# Mutations in an antibody Fv directed at translation initiation factor IF-1

Target, translation initiation factor IF-1: MANDVIEIEGKVKETLPNAMFQVELENGAVILAHVSGKIRKNFIRILPGDRVTVEMSPYDLTKGRITYRFR

Starting Fv (heavy chain H: and light chain L:, each numbered sequentially): VH: QVQLVQSGAEVKKPGASVKVSCKASGYTFTKYTMHWVRQAPGQGLEWMGRIIDILNITKYAPRLQDRVTMTRDTSTSTVYMELSSLRSEDTAVYYCARERFGRKNTFLVWGQGTTVTVSS VL: DVVMTQSPLSLPVTLGQPASISCKSSQSLVFGDGSIRLNWFQQRPGQSPRRLIYKGSNRASGVPDRFSGSGSGTDFTLKISRVEAEDVGVYYCMQSFQTPYTFGQGTRLEIK

Predicted structure:
Amino acid sequence: MANDVIEIEGKVKETLPNAMFQVELENGAVILAHVSGKIRKNFIRILPGDRVTVEMSPYDLTKGRITYRFR
Amino acid sequence: QVQLVQSGAEVKKPGASVKVSCKASGYTFTKYTMHWVRQAPGQGLEWMGRIIDILNITKYAPRLQDRVTMTRDTSTSTVYMELSSLRSEDTAVYYCARERFGRKNTFLVWGQGTTVTVSS
Amino acid sequence: DVVMTQSPLSLPVTLGQPASISCKSSQSLVFGDGSIRLNWFQQRPGQSPRRLIYKGSNRASGVPDRFSGSGSGTDFTLKISRVEAEDVGVYYCMQSFQTPYTFGQGTRLEIK
Repeated sequence: MANDVIEIEGKVKETLPNAMFQVELENGAVILAHVSGKIRKNFIRILPGDRVTVEMSPYDLTKGRITYRFR
Repeated sequence: QVQLVQSGAEVKKPGASVKVSCKASGYTFTKYTMHWVRQAPGQGLEWMGRIIDILNITKYAPRLQDRVTMTRDTSTSTVYMELSSLRSEDTAVYYCARERFGRKNTFLVWGQGTTVTVSS
Repeated sequence: DVVMTQSPLSLPVTLGQPASISCKSSQSLVFGDGSIRLNWFQQRPGQSPRRLIYKGSNRASGVPDRFSGSGSGTDFTLKISRVEAEDVGVYYCMQSFQTPYTFGQGTRLEIK
């Protein structure tokens, strides 16, 4: 069953407790993002300055989920 | 279900700008990402960029980013692509293509294309 | 940028025979959620492109089941089990793994 999500690139601005992150979007907006289970399961480390892909709900544009880290 | 209708053909001189529109029809409310792709005569497809309507966020192909601007008018369900400082190599058919929100369902619907001819 | 390389660039085929088109990417197209960010499009003469395959192997709505996509990682194939006259056109692969999205050069399918 397909869910509506927005997939967008961003840059990690700051790490926060409990695997949360501030991510700056392409327009300069900053959202609060958590990591996906896949990121955690694969022990992928997310640091400030990293380019990431974030999934956002069109119904809450302040929060997202990090699903990929570009290298 | 959704149709994308683009503005008509344009003939421009080098150095001018062109603004192509792409209007979604068939529904009163949709939320999509609009992509633009162009095709020079006899050539392949080139992705130009996209605008995420709900966020009003754009991303452009690096080769074009200093000349392309994408905007939207949510009240008319219309997206615009403007290419400035036109050159003869910008002669192409310009397509809009809509990405529906949801697990990367890209380029579901394409517009009919807009021919832009740049000649002196 | 992710480079997409198609082969062959020209593909003459006898009606009713199978056709196979290869697409290779310069990096893996398997995304963080496991999805394969590879798409196939058909462009008939004088028409807009239409989507055939998304996520590597999923047929788009209204696409005949004689079209199939396969592959993972960097190597992808579009197959037509029995070519029909309406299949004439140019076929493109495209990666949607990262911006800028990039297309292969196209494969021109013709009936001999």

All statements about binding rest on predictions, with structures and outcomes alike computed rather than measured.

## 1. H:T33Y/H:G102S

H:T33 in CDR-H1 had no stable target contact, while H:G102 in CDR-H3 formed a backbone-to-backbone hydrogen bond with target V5. The pair was predicted to be beneficial and became the working design. H:Y33 hydrogen-bonded to the backbone of target E7, and H:S102 only grazed N3 and V5. L:T99 gained a backbone hydrogen bond to target E9, while H:K104 lost its salt bridge with E7. Tyrosine's longer reach may have helped, but neither mutation was tested alone.

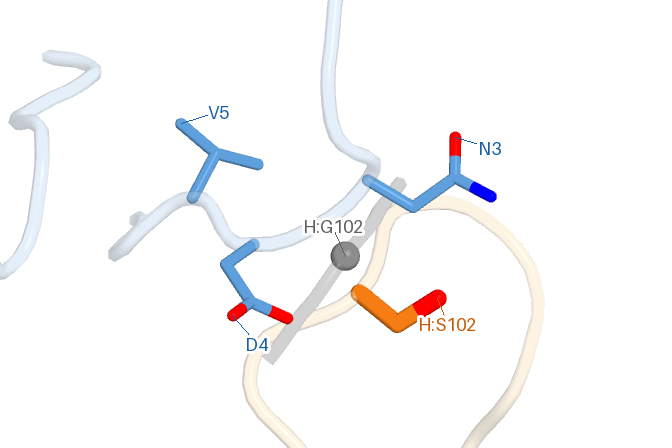
H:G102S near target N3, D4 and V5, with the old residue gray, the new one orange and target residues blue. Each close-up shows one of several predicted models, with close polar atoms joined by dashes; the text counts only contacts that most of the models share.

## 2. H:R103Y/L:F31Y

H:R103 in CDR-H3 lay against target V5 and formed a salt bridge with E55, close to the like-charged R65. L:F31 in CDR-L1 contacted target E7, T53 and Y68. The mutant came out behind in the prediction and was dropped. H:Y103 made no lasting contact, and L:Y31 retained only target T53, now with a hydrogen bond. Contacts from L:Q98 to target F70 and from L:T99 to E9 (the backbone bond) also disappeared. Either mutation could have been responsible.

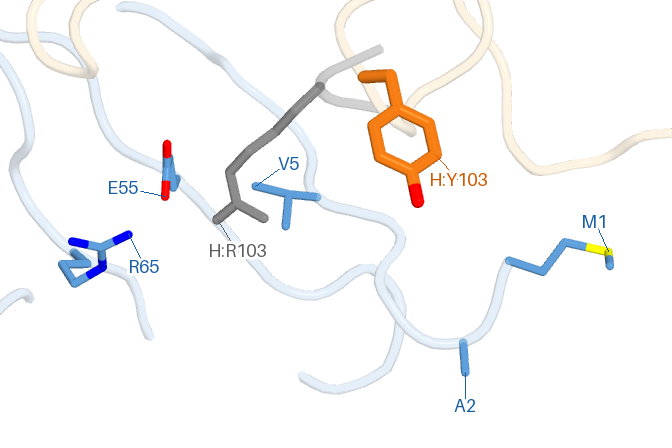
H:R103Y with target V5, E55 and R65.

## 3. L:T99N

L:T99 in CDR-L3 was hydrogen-bonded to target E9. Asparagine was predicted to be neutral and was not kept. It still bonded to E9, although the backbone bond and the L:Q98 contact with target F70 were lost. Either small polar side chain apparently suited this carboxylate.

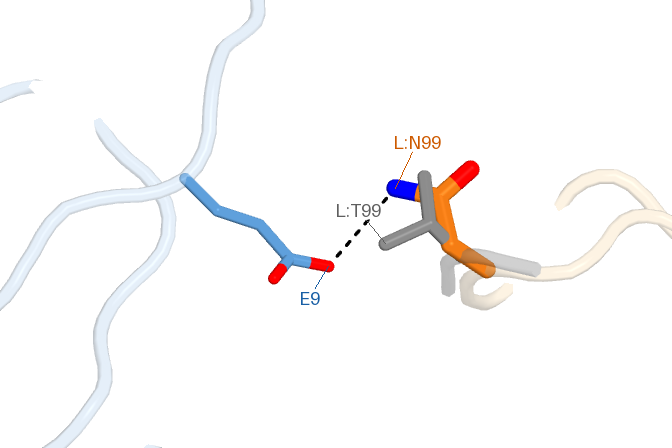
L:T99N beside target E9.

## 4. L:G34S

L:G34 in CDR-L1 brushed target K38. Serine left predicted binding essentially unchanged, so glycine stayed. The new residue hydrogen-bonded to K38, a bond that may merely have replaced one to water.

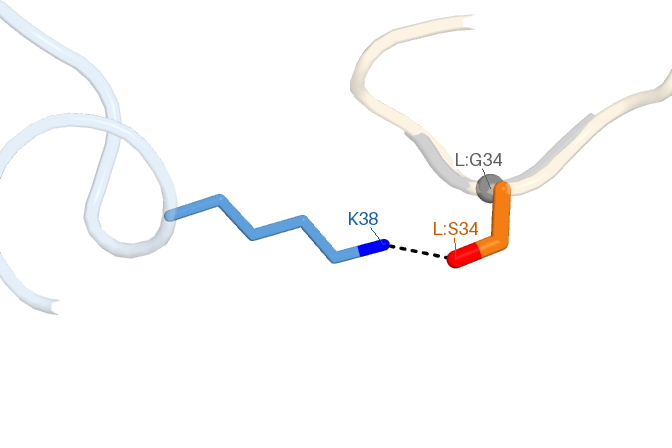
L:G34S beside target K38.

## 5. L:F97L

L:F97 in CDR-L3 rested against target Y68. Leucine was predicted to boost binding and entered the working design. It preserved that packing, suggesting that an aromatic ring was unnecessary. Elsewhere, H:K31 gained contact with target D4 and L:F31 with T67, while H:I57 lost target L25 and H:F101 lost P58. These mixed shifts did not clearly explain the gain.

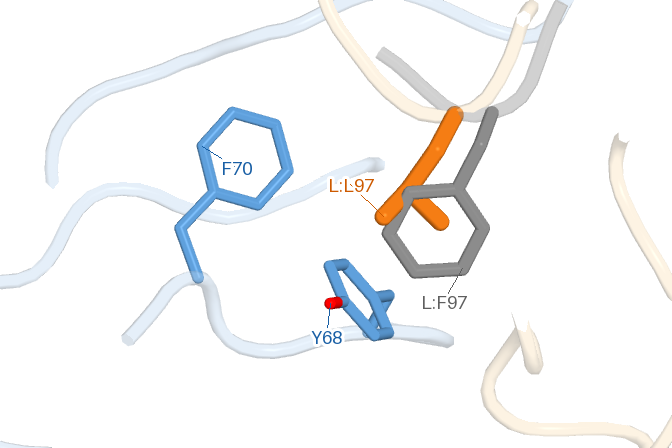
L:F97L with target Y68 and F70.

## 6. H:K104F

H:K104 in CDR-H3 had no persistent target contact in the working design. Phenylalanine was predicted to be deleterious and was rejected. It made no stable contact either, so the contacts left the result unexplained.

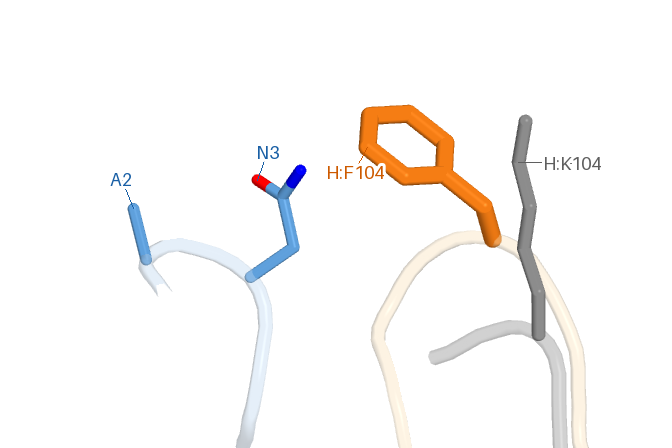
H:K104F near target A2 and N3.

## 7. L:G32T

L:G32 in CDR-L1 only skimmed target K38, T67 and Y68. This mutant came out ahead in the prediction and became the working design. Threonine packed against target K38 and I39 and hydrogen-bonded to the T67 backbone, while L:D33 lost a backbone bond to K38. Its methyl and hydroxyl groups probably engaged a surface that glycine could not reach.

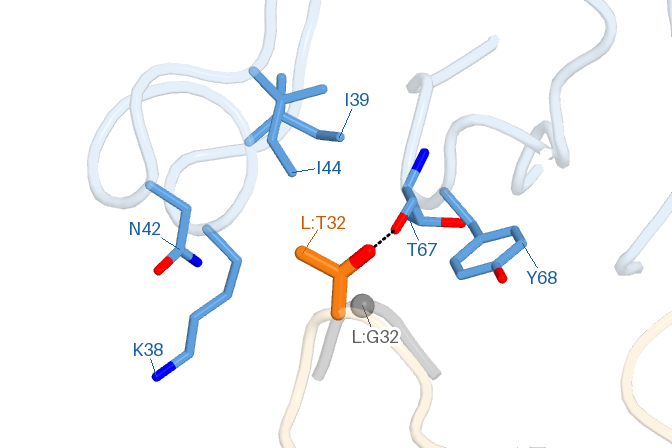
L:G32T among target K38, I39, T67 and Y68.

## 8. H:N56D

H:N56 in CDR-H2 lacked a regular partner on the target. The prediction was neutral, and asparagine was retained. Aspartate also found no partner, so its charge was probably too remote to matter.

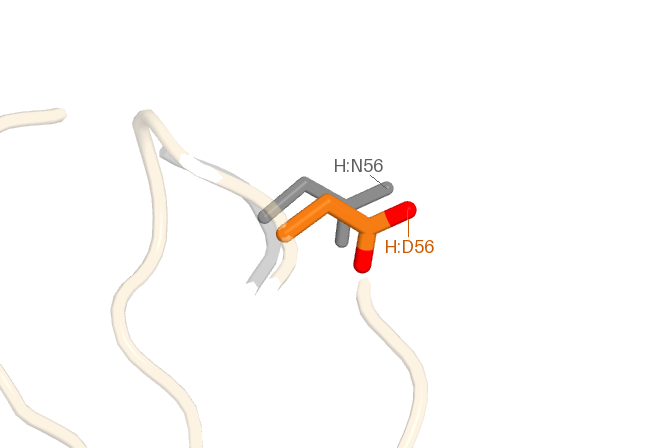
H:N56D, with no target residue near enough to draw.

## 9. L:R37Y

L:R37 in CDR-L1 formed a salt bridge with target E7. Tyrosine was predicted to diminish binding sharply and was discarded. It hardly reached E7, and the salt bridge from H:R50 to target E26 also vanished, as did packing of H:R103 on V5 and L:F31 on T53. New contacts from H:L55 to target N27 and H:F101 to P58 did not compensate. The charge pair may therefore have helped position the whole interface.

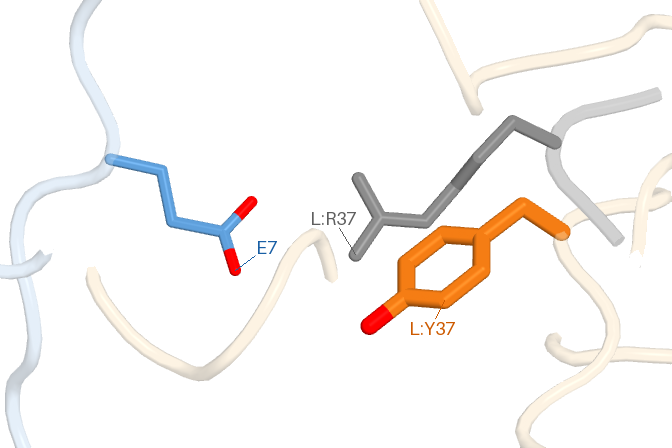
L:R37Y beside target E7.

## 10. H:E99Q

H:E99 in CDR-H3 did not consistently touch the target. Removing its charge made no appreciable difference to the prediction, and the mutation was left out. Glutamine was equally unengaged, which likely explained the tolerance, although H:F101 regained target P58.

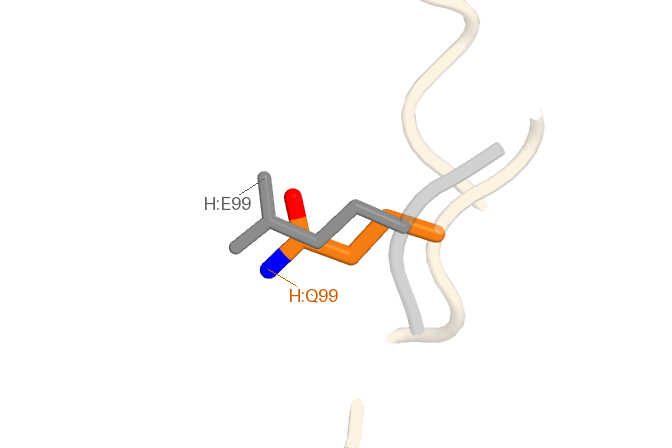
H:E99Q, with no target residue in drawing range.

## 11. H:K104F/L:F31H

H:K104 had no stable partner, whereas L:F31 packed against target T53, T67 and Y68. The combination was predicted to be deleterious and was set aside. H:F104 remained unengaged, and L:H31 lost T53 but kept the other packing and hydrogen-bonded to T67. Because H:K104F alone had already come out behind, histidine's own effect was uncertain.

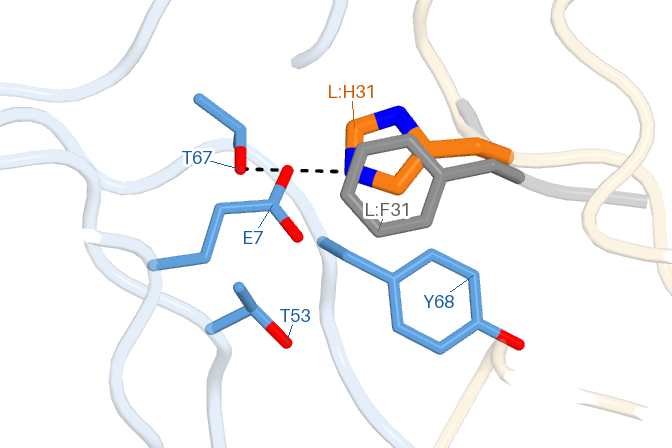
L:F31H with target E7, T53, T67 and Y68.

## 12. L:S96T

L:S96 in CDR-L3 made no sustained target contact. Threonine came out level in the prediction and was not adopted. Its extra methyl group apparently found nothing on the target to pack against, though H:F101 again touched target P58.

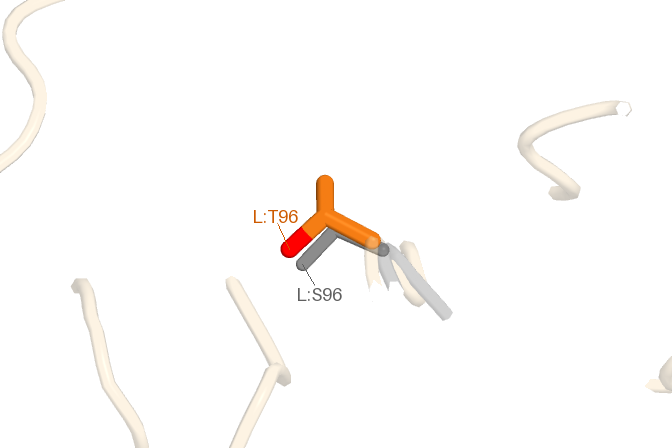
L:S96T, with no target residue close enough to show.

## 13. L:F31W

The L:F31 ring, lying across target T53, T67 and Y68, was enlarged to tryptophan. Predicted binding diminished, so phenylalanine remained. Tryptophan lost T67, and neighboring L:T32 traded its packing on target K38 and I39 for a backbone hydrogen bond to K38. H:K59 also lost target E26, while H:F101 gained P58. The bulkier ring may have displaced CDR-L1.

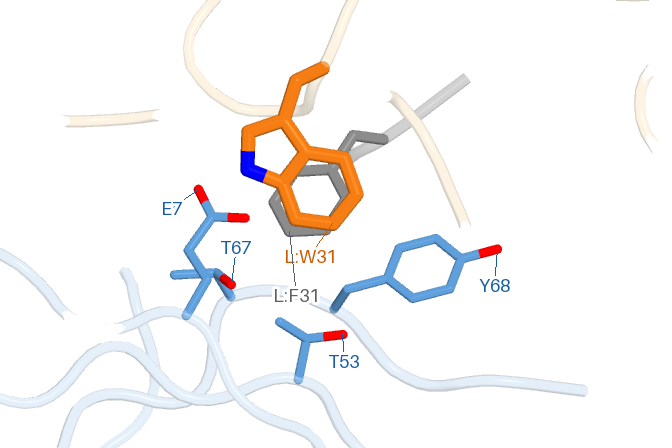
L:F31W with target E7, T53, T67 and Y68.

## 14. H:K31E

H:K31 in CDR-H1 formed a salt bridge with target D4. The charge reversal came out behind in the prediction and was not carried forward. Glutamate made only glancing contact with target D4 and P58, consistent with attraction giving way to repulsion.

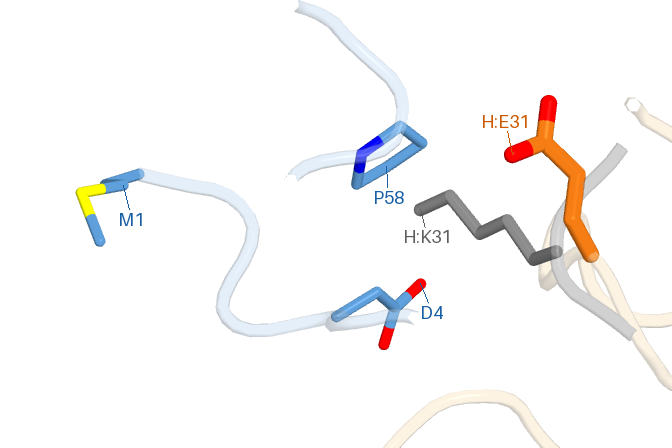
H:K31E near target M1, D4 and P58.

## 15. H:R103N

H:R103 still contacted target V5 and paired with E55 near R65. Asparagine was predicted to be neutral, leaving the working design unchanged. It gave up those contacts and merely grazed target N3. Relief of repulsion from R65 may have offset the lost salt bridge.

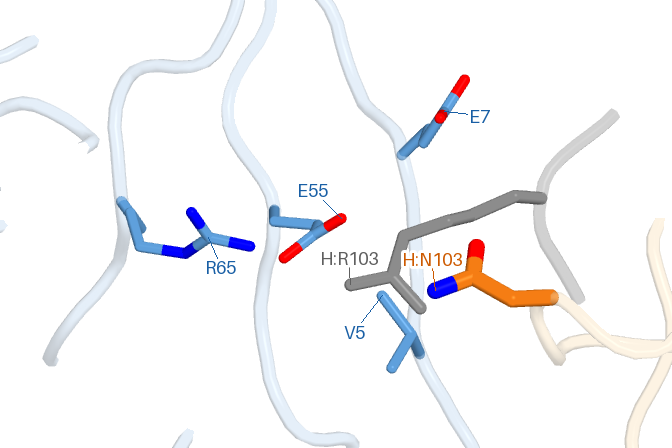
H:R103N with target V5, E7, E55 and R65.

## The final design and what the predictions favored

The best design carried H:T33Y/H:G102S/L:G32T/L:F97L and came out far ahead of the start, with a confidently predicted interface.

Final Fv: VH: QVQLVQSGAEVKKPGASVKVSCKASGYTFTKYYMHWVRQAPGQGLEWMGRIIDILNITKYAPRLQDRVTMTRDTSTSTVYMELSSLRSEDTAVYYCARERFSRKNTFLVWGQGTTVTVSS VL: DVVMTQSPLSLPVTLGQPASISCKSSQSLVFTDGSIRLNWFQQRPGQSPRRLIYKGSNRASGVPDRFSGSGSGTDFTLKISRVEAEDVGVYYCMQSLQTPYTFGQGTRLEIK

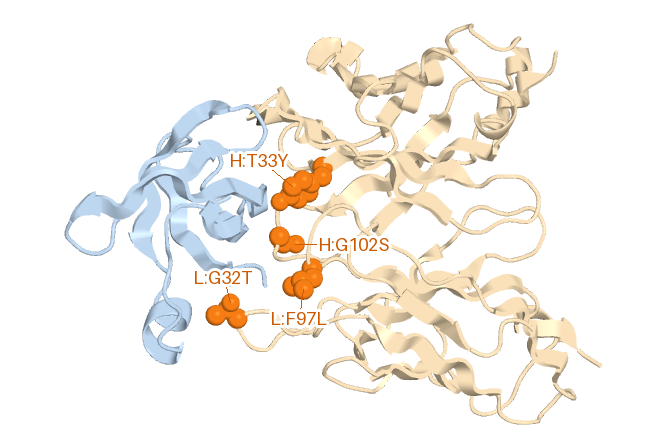
The final complex, with the target pale blue, the binder pale orange and the mutated side chains as orange spheres.

The predictions favored positive side chains opposite the target's acidic residues, above all L:R37 at E7, and also H:K31 at D4. The H:R103 bridge to target E55, beside R65, appeared dispensable. H:R50 paired with target E26, and hydrophobic H:I52, H:L55, H:I57 and H:F101 covered the target's I6 and I8 patch, although these positions were never varied.

Around target T67 and Y68, the preferred residues were phenylalanine at L:31, threonine at L:32 and leucine at L:97. A small polar residue at L:99 suited target E9, and H:Y33 with H:S102 was favored as a pair. The predictions argued against tyrosine at L:37, a negative charge at H:31, tryptophan at L:31 and phenylalanine at H:104. Conservative changes away from the contacts, or an extra hydrogen bond from L:34, offered no predicted gain.